The target is an HTH arsR-type domain-containing protein from Methanobrevibacter.

Target sequence: MSKVCEIKSIRNEIVEEVSKKMLPEEKYYESSNTFKILSDFNRVRIIDALNIGELCVCELSLLLDMSQSAISHQLRLLRNNDIVKFRKEDKKVYYSLNDFKITELIEKVRNIE

Starting minibinder sequence: MTLREQKNAEYNRIQSEKLDVYDEEIERRRAAGEDVSEEDKNELLAELLDLAPPETDEVEAEIERAAQ

Folding the sequences together gives this model.
């Protein structure tokens, strides 16, 4: 075989080392999904409100100036991702945070100096 | 009454009916001697309020339907 000038655009040893230290794919799906959930103006406001107090759809609707159906849609997404939970009391359904790690992440973003 | 207020009133009326159905079903189960756990209550309530337990794909599909 003739000698060929090798211009390495890829450093195999560092690539292998980085590959071994990377996480399983599911961890990247999890973190990516968390950021997707947080990338909405209204959802972050709902999360903050529920971090302060337990609220029903009508209270959130009034607080955030959104229709009750729009609030309910966002709450469904948050509940399906285990971020909020609900309980029924008489003729009302009250929502609260289920996962407080999400508020810790939001707080860290806000505290960037 | 504004349009938003009319839509909210309709939403509340529908949700109140769903909660009545929930109460009736829980009462039926207790009258039949069934043990109704908190998990059973949460599952029933989620189904009635369109808060069905999701797979990730189901959540994405509902978002697409709501966007139409």
């Amino acid at each position: 075989m003739s000698k060929v000038c090798e211009i390495k655009s890829i450093r195999n040893e560092i690539v292998e080392e980085v590959s071994k230290k990377m996480l399983p794919e599911e961890k990247y799906y999890e973190s990516s999904n968390t950021f997707k959930i947080l990338s909405d103006f209204n959802r972050v406001r709902i999360i903050d409100a529920l971090n302060i107090g337990e609220l029903c759809v009508c209270e959130l609707s009034l607080l955030l100036d959104m229709s009750q159906s729009a609030i309910s849609h966002q709450l469904r997404l948050l509940r399906n991702n285990d971020i909020v939970k609900f309980r029924k009391e008489d003729k009302k359904v009250y929502y609260s945070l289920n996962d407080f790690k999400i508020t810790e992440l939001i707080e860290k973003v806000r505290n960037i100096e | 009454m504004t349009l938003r207020e009319q839509k909210n009133a309709e939403y509340n009326r529908i949700q109140s009916e769903k909660l009545d159905v929930y109460d009736e079903e829980i009462e039926r189960r207790r009258a039949a001697g069934e043990d109704v756990s908190e998990e059973d209550k949460n599952e029933l309530l989620a189904e009635l309020l369109d808060l069905a337990p999701p797979e990730t794909d189901e959540v994405e599909a509902e978002i697409e339907r709501a966007a139409q």

Every structure and outcome described here was predicted by computer, and no binding was measured.

## Design 1: L19F and D20E

When L19F and D20E were introduced into the starting design, predicted binding declined. In the binder's first helix, Leu19 had rested against the target's Lys88, Lys91 and Val93, while Asp20 formed a salt bridge with Lys91. The variant could not be placed reliably. Glutamate kept the charge, so its extra length or the phenylalanine's bulk may have been responsible.

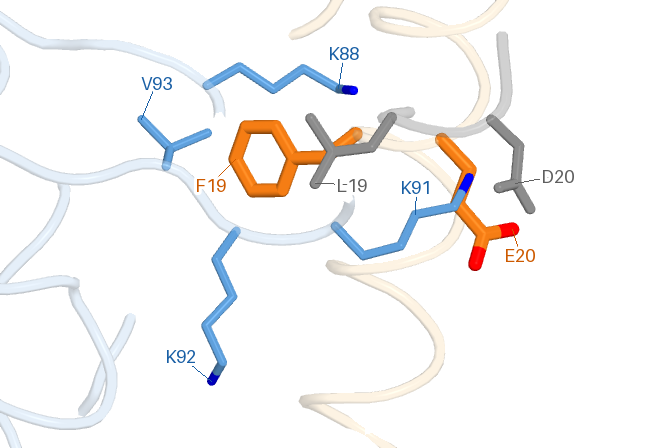
L19F and D20E laid onto the earlier pose near the target's Lys88, Lys91 and Val93, with old side chains gray, new ones orange and target residues blue. Each close-up shows one of several predicted models, with close polar atoms joined by dashes; only those that persist from model to model count as bonds in the text.

## Design 2: N12R

With N12R applied, binding was predicted to be maintained. The binder's Asn12 had hydrogen-bonded to the target's Gln68, which arginine only grazed. The binder shifted, losing contacts from its Asn42 and Leu45 to the target's Phe86 and Val93, respectively. The hydrogen bond seemed dispensable, but the replacement offered no gain and was not kept.

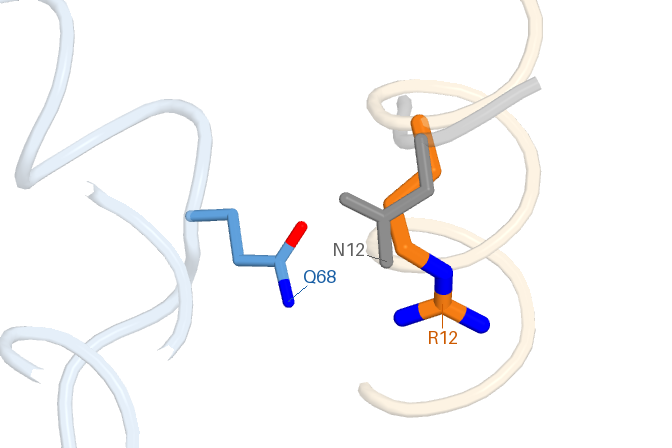
N12R beside the target's Gln68.

## Design 3: D23N and A46L

Putting D23N and A46L into the binder lowered its predicted affinity. The binder's Asp23 had paired with the target's Lys88 and Lys91, and Ala46, in the second helix, had lain against the target's Phe86. No dependable binding arrangement emerged. Removing the charge or crowding the aromatic ring could each explain this.

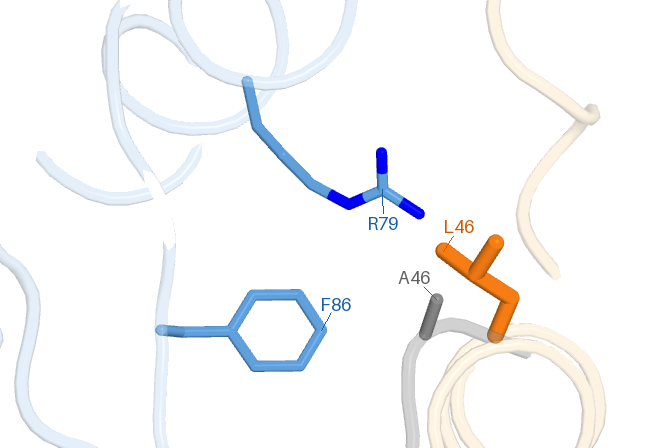
A46L laid onto the earlier pose near the target's Arg79 and Phe86.

## Design 4: D20Y

The D20Y variant was predicted to bind worse, and its position on the target became uncertain. Tyrosine could not reproduce the salt bridge from the binder's Asp20 to the target's Lys91. Together with the earlier glutamate variant, this suggested that a short acidic side chain suited the site.

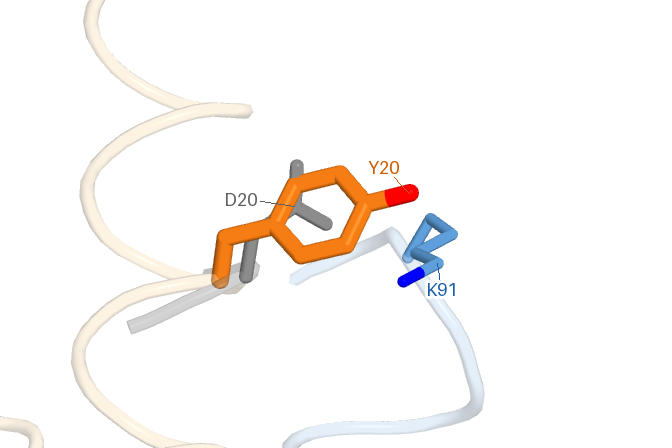
D20Y beside the target's Lys91.

## Design 5: N42D

N42D was tried, and modelled binding dropped. The binder's Asn42 had leaned on the target's Phe86, whereas the aspartate variant found no convincing fit. The two side chains are nearly the same size, so the likely problem was a negative charge against a nonpolar ring. The starting sequence remained the working design.

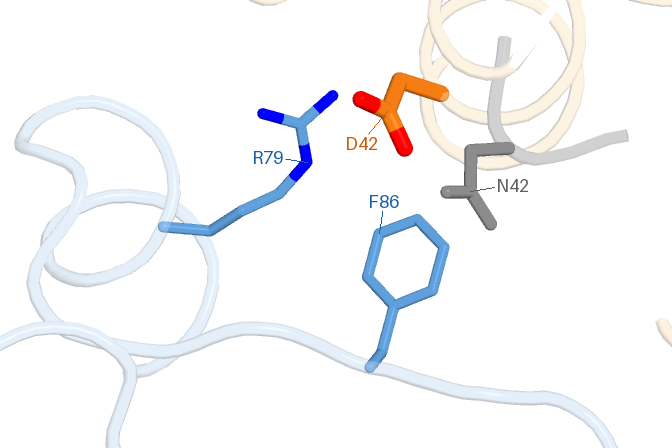
N42D laid onto the earlier pose near the target's Arg79 and Phe86.

## Design 6: A46I and I63L

When A46I and I63L were introduced, predicted binding declined and the complex was poorly defined. The binder's Ala46 had touched the target's Phe86, while its Ile63 had made no consistent contact. Both larger side chains tried at position 46 had now accompanied a loss, suggesting limited room, although neither was tested alone.

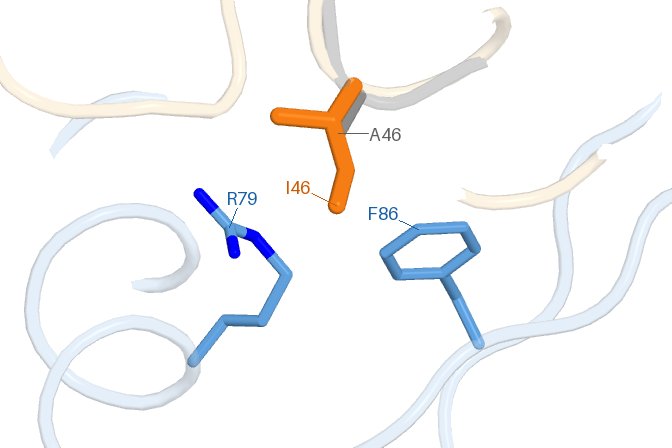
A46I near the target's Arg79 and Phe86.

## Design 7: N42Y and A66S

With N42Y and A66S applied, predicted binding was enhanced, and this became the working design. The binder's Tyr42 met the target's Phe86, as asparagine had, while position 66 stayed out of steady contact. The binder moved so that its Leu49 also reached Phe86, and its Leu19 and Leu45 left the target's Val93. A broader aromatic surface against Phe86 was a plausible reason for the gain, but the two replacements were not separated.

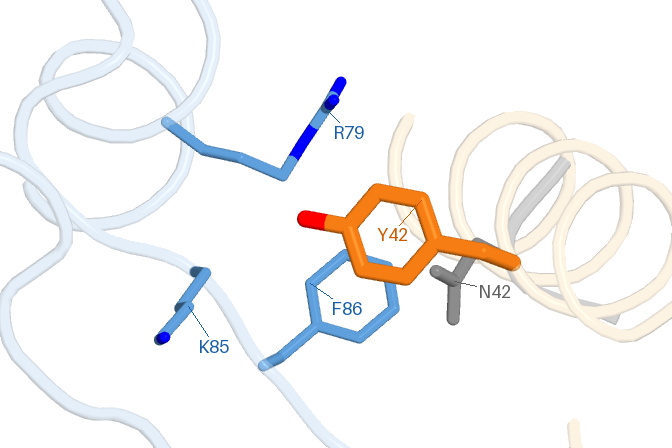
N42Y near the target's Arg79, Lys85 and Phe86.

## Design 8: D50H and E64D

Putting D50H and E64D into the working design made predicted affinity fall sharply, leaving no trustworthy model of the complex. The binder's Asp50 had by then formed a salt bridge with the target's Arg79, whereas its Glu64 had no regular partner. Histidine lacks the negative charge that pairs with arginine, making it the likelier, though unproven, cause.

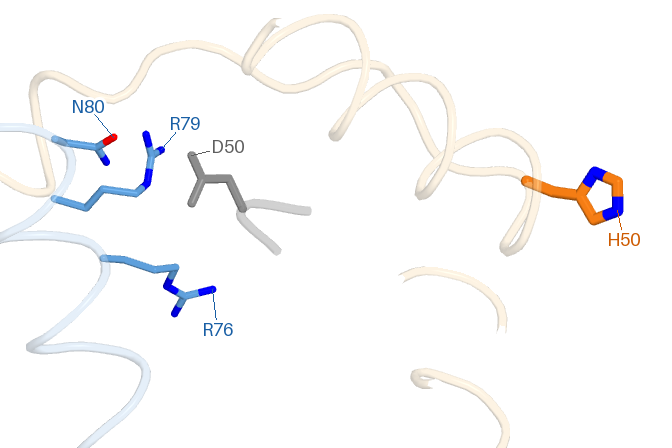
D50H laid onto the earlier pose near the target's Arg76, Arg79 and Asn80.

## Design 9: Y11F

The Y11F variant was predicted to bind better and became the working design. In the binder's first helix, Tyr11 had nestled against the target's Val57, Gln68, Ser69 and Ser72, and hydrogen-bonded to Ser72. Phenylalanine kept all that packing without the hydrogen bond. The ring therefore appeared to be what mattered, and the hydroxyl may not have repaid the cost of shedding its surrounding water.

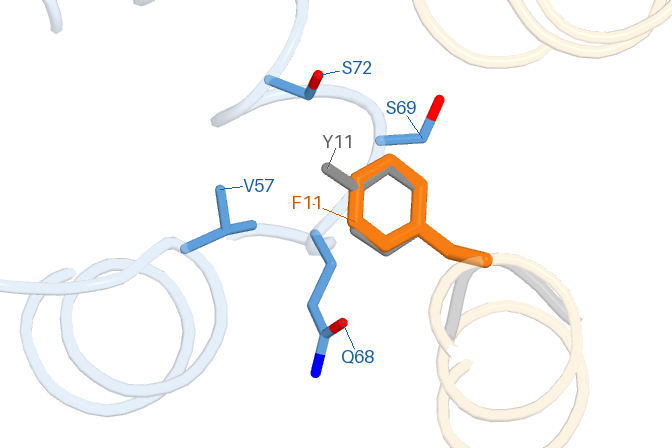
Y11F among the target's Val57, Gln68, Ser69 and Ser72.

## Design 10: Y22D and L45Y

Y22D and L45Y were tried together, and modelled binding dropped steeply. The binder's Tyr22 had lain along the target's Lys88, and its Leu45 had contacted both Lys88 and Phe86. The variant had no well-defined placement. Aspartate might in principle attract lysine, but it removed a ring that could cover lysine's hydrocarbon stem, while tyrosine added bulk at position 45. Either could have hurt.

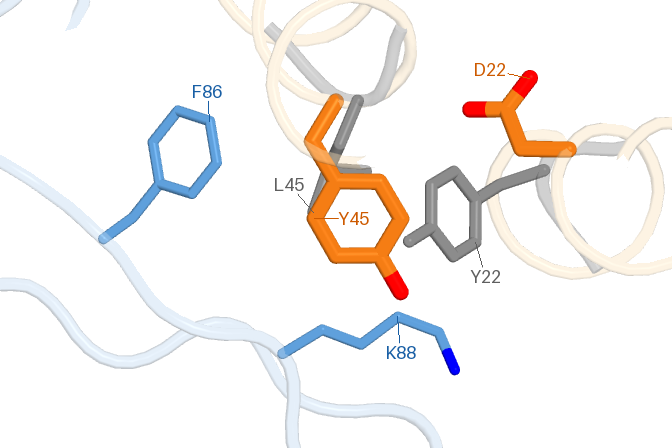
L45Y and Y22D laid onto the earlier pose near the target's Phe86 and Lys88.

## Design 11: L45N

When L45N was introduced alone, predicted binding declined greatly and no credible docking remained. The binder lost a leucine that had bridged the target's Phe86 and Lys88. Asparagine is similarly shaped but smaller and polar, which suggested that this site depended on a well-fitted hydrophobic side chain.

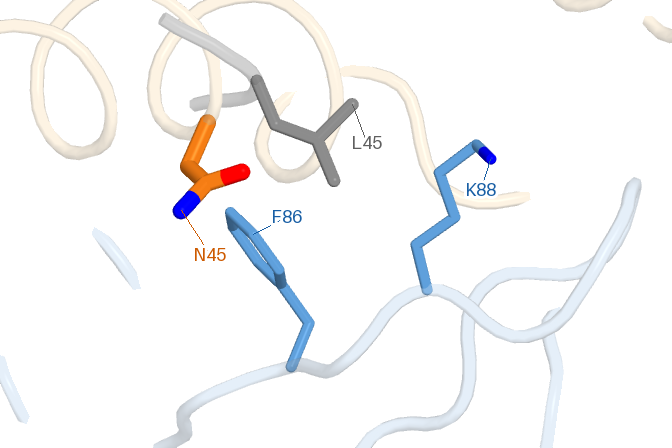
L45N laid onto the earlier pose near the target's Phe86 and Lys88.

## Design 12: D23P and E60N

With D23P and E60N applied, predicted binding was much reduced, and the binder's location was unresolved. Its Glu60 had made no lasting contact, but its Asp23 had formed salt bridges with the target's Lys88 and Lys91. Proline, like the earlier asparagine, removed that charge, and it may also have distorted the first helix. Neither variant isolated position 23.

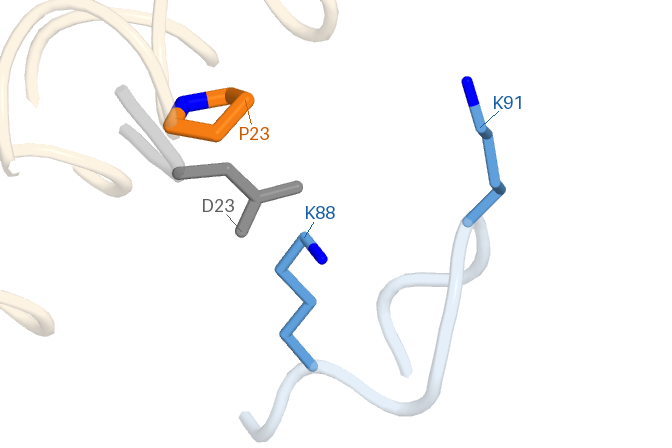
D23P near the target's Lys88 and Lys91.

## Design 13: L45Y and E60A

Putting L45Y and E60A into the binder lowered predicted affinity drastically, again without a reliable complex. The binder's Glu60 had not been steadily engaged, so suspicion fell on the loss of Leu45 against the target's Phe86 and Lys88. Tyrosine had now fared badly with different accompanying replacements. Read with L45N, this pointed to a site sensitive to both size and polarity.

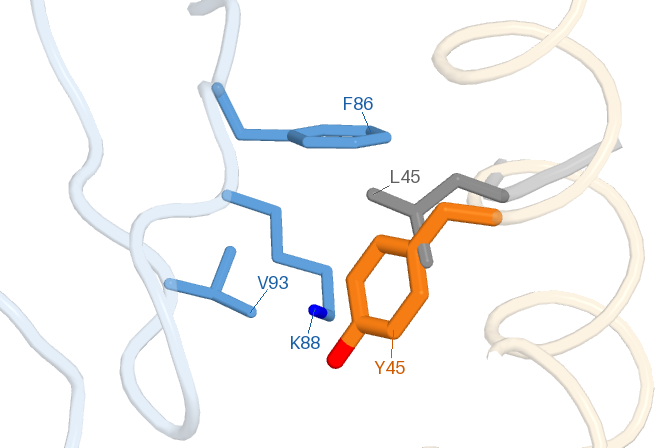
L45Y near the target's Phe86, Lys88 and Val93.

## Design 14: R4M and F11W

The variant with R4M and F11W was predicted to bind about equally and was not adopted. The binder's Arg4 had made a salt bridge and a backbone hydrogen bond with the target's Asp65, and had packed against Met66 and Ser67. Methionine merely brushed Ser67. Tryptophan at position 11 retained phenylalanine's contacts with the target's Val57, Gln68, Ser69 and Ser72. Both replacements may have been neutral, or a gain from one may have masked a loss from the other.

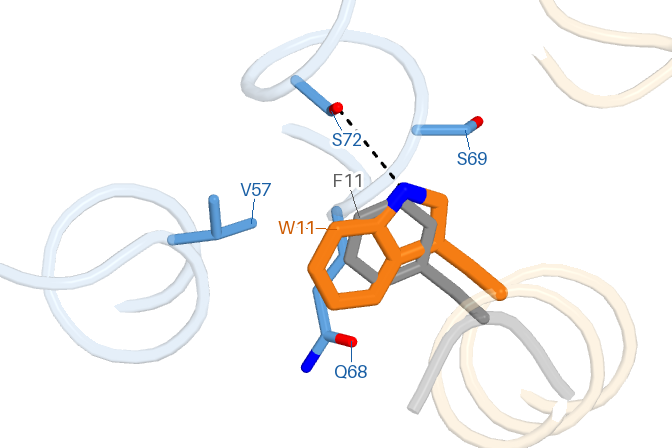
F11W among the target's Val57, Gln68, Ser69 and Ser72.

## Design 15: P53L and E58R

P53L and E58R were tried, and modelled binding rose substantially, making this the working design. In the binder's second helix, Pro53 had made no sustained contact, whereas leucine settled against the target's Ser72, His73 and Arg76. Position 58 stayed unengaged. The binder's Asp50 gained a salt bridge to Arg76 and its Asp57 a hydrogen bond to His73, while its Asn12 lost the bond to the target's Gln68. Leucine plausibly filled unused space and steadied the helix by replacing proline, though an indirect contribution from E58R could not be excluded.

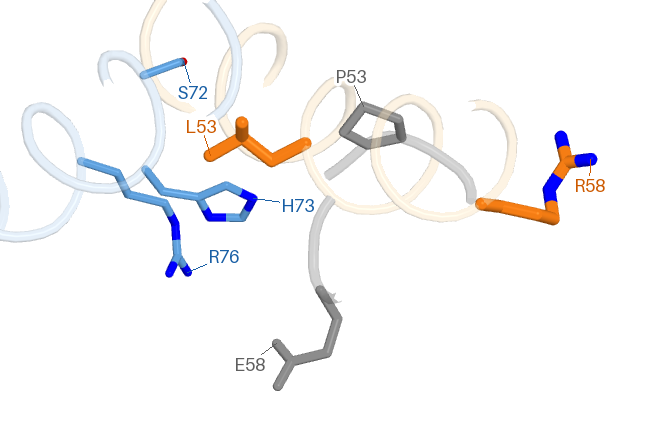
P53L and E58R, with the target's Ser72, His73 and Arg76.

## Design 16: N8D

When N8D was introduced into the working design, predicted binding held steady. Like the binder's Asn8, aspartate sat against the target's Gln68 and hydrogen-bonded to its backbone, an interaction that either side chain could evidently supply. The binder's Arg4 gained a hydrogen bond to the backbone of the target's Met66, with no clear benefit. The replacement was not kept.

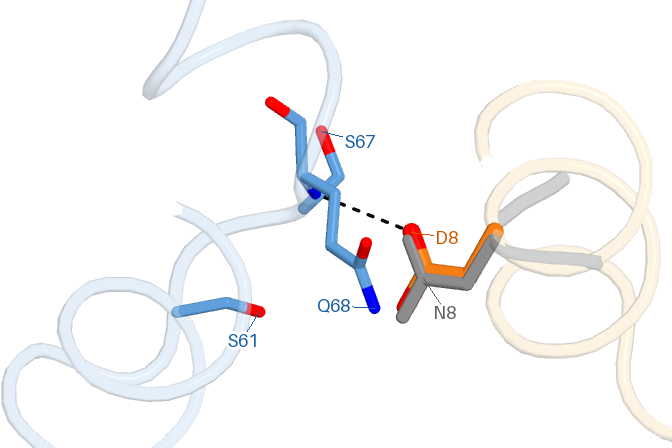
N8D near the target's Ser61, Ser67 and Gln68.

## What the predictions favored

The best design overall was Design 15, carrying Y11F, N42Y, P53L, E58R and A66S. It was predicted to bind far better than the start, with a confidently modelled interface.

Final sequence: MTLREQKNAEFNRIQSEKLDVYDEEIERRRAAGEDVSEEDKYELLAELLDLALPETDRVEAEIERSAQ

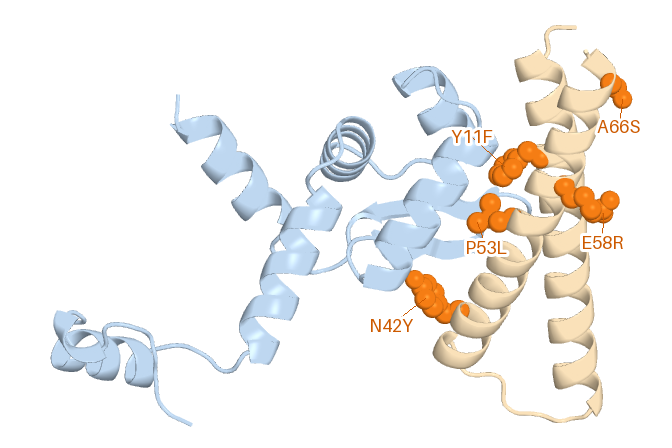
The final complex, with the target pale blue, the binder pale orange and side chains that differ from the start as orange spheres.

Along the target's helices, the predictions favored an aromatic ring at binder position 11, with phenylalanine preferred over tyrosine, and leucine at 53 against the target's Ser72, His73 and Arg76. They also favored keeping the binder's Asp50 opposite the target's Arg76 and Arg79. The binder's Asp57 and Glu60 added hydrogen bonds to the target's His73 and Ser69, respectively, though their worth was not isolated. Binder positions 4, 8 and 12 appeared more forgiving.

Around the target's Phe86, the predictions favored a largely hydrophobic cluster of the binder's Tyr42, Leu45, Ala46 and Leu49. Facing the target's Lys88 and Lys91, they favored retaining the binder's Leu19 and Tyr22 for packing and Asp20 and Asp23 for charge pairing.

The clearest things to avoid, each tested alone, were tyrosine at binder position 20, aspartate at 42 and asparagine at 45. Paired replacements also argued against added bulk at 19, 45 or 46, aspartate at 22, and loss of the negative charge at 23 or 50.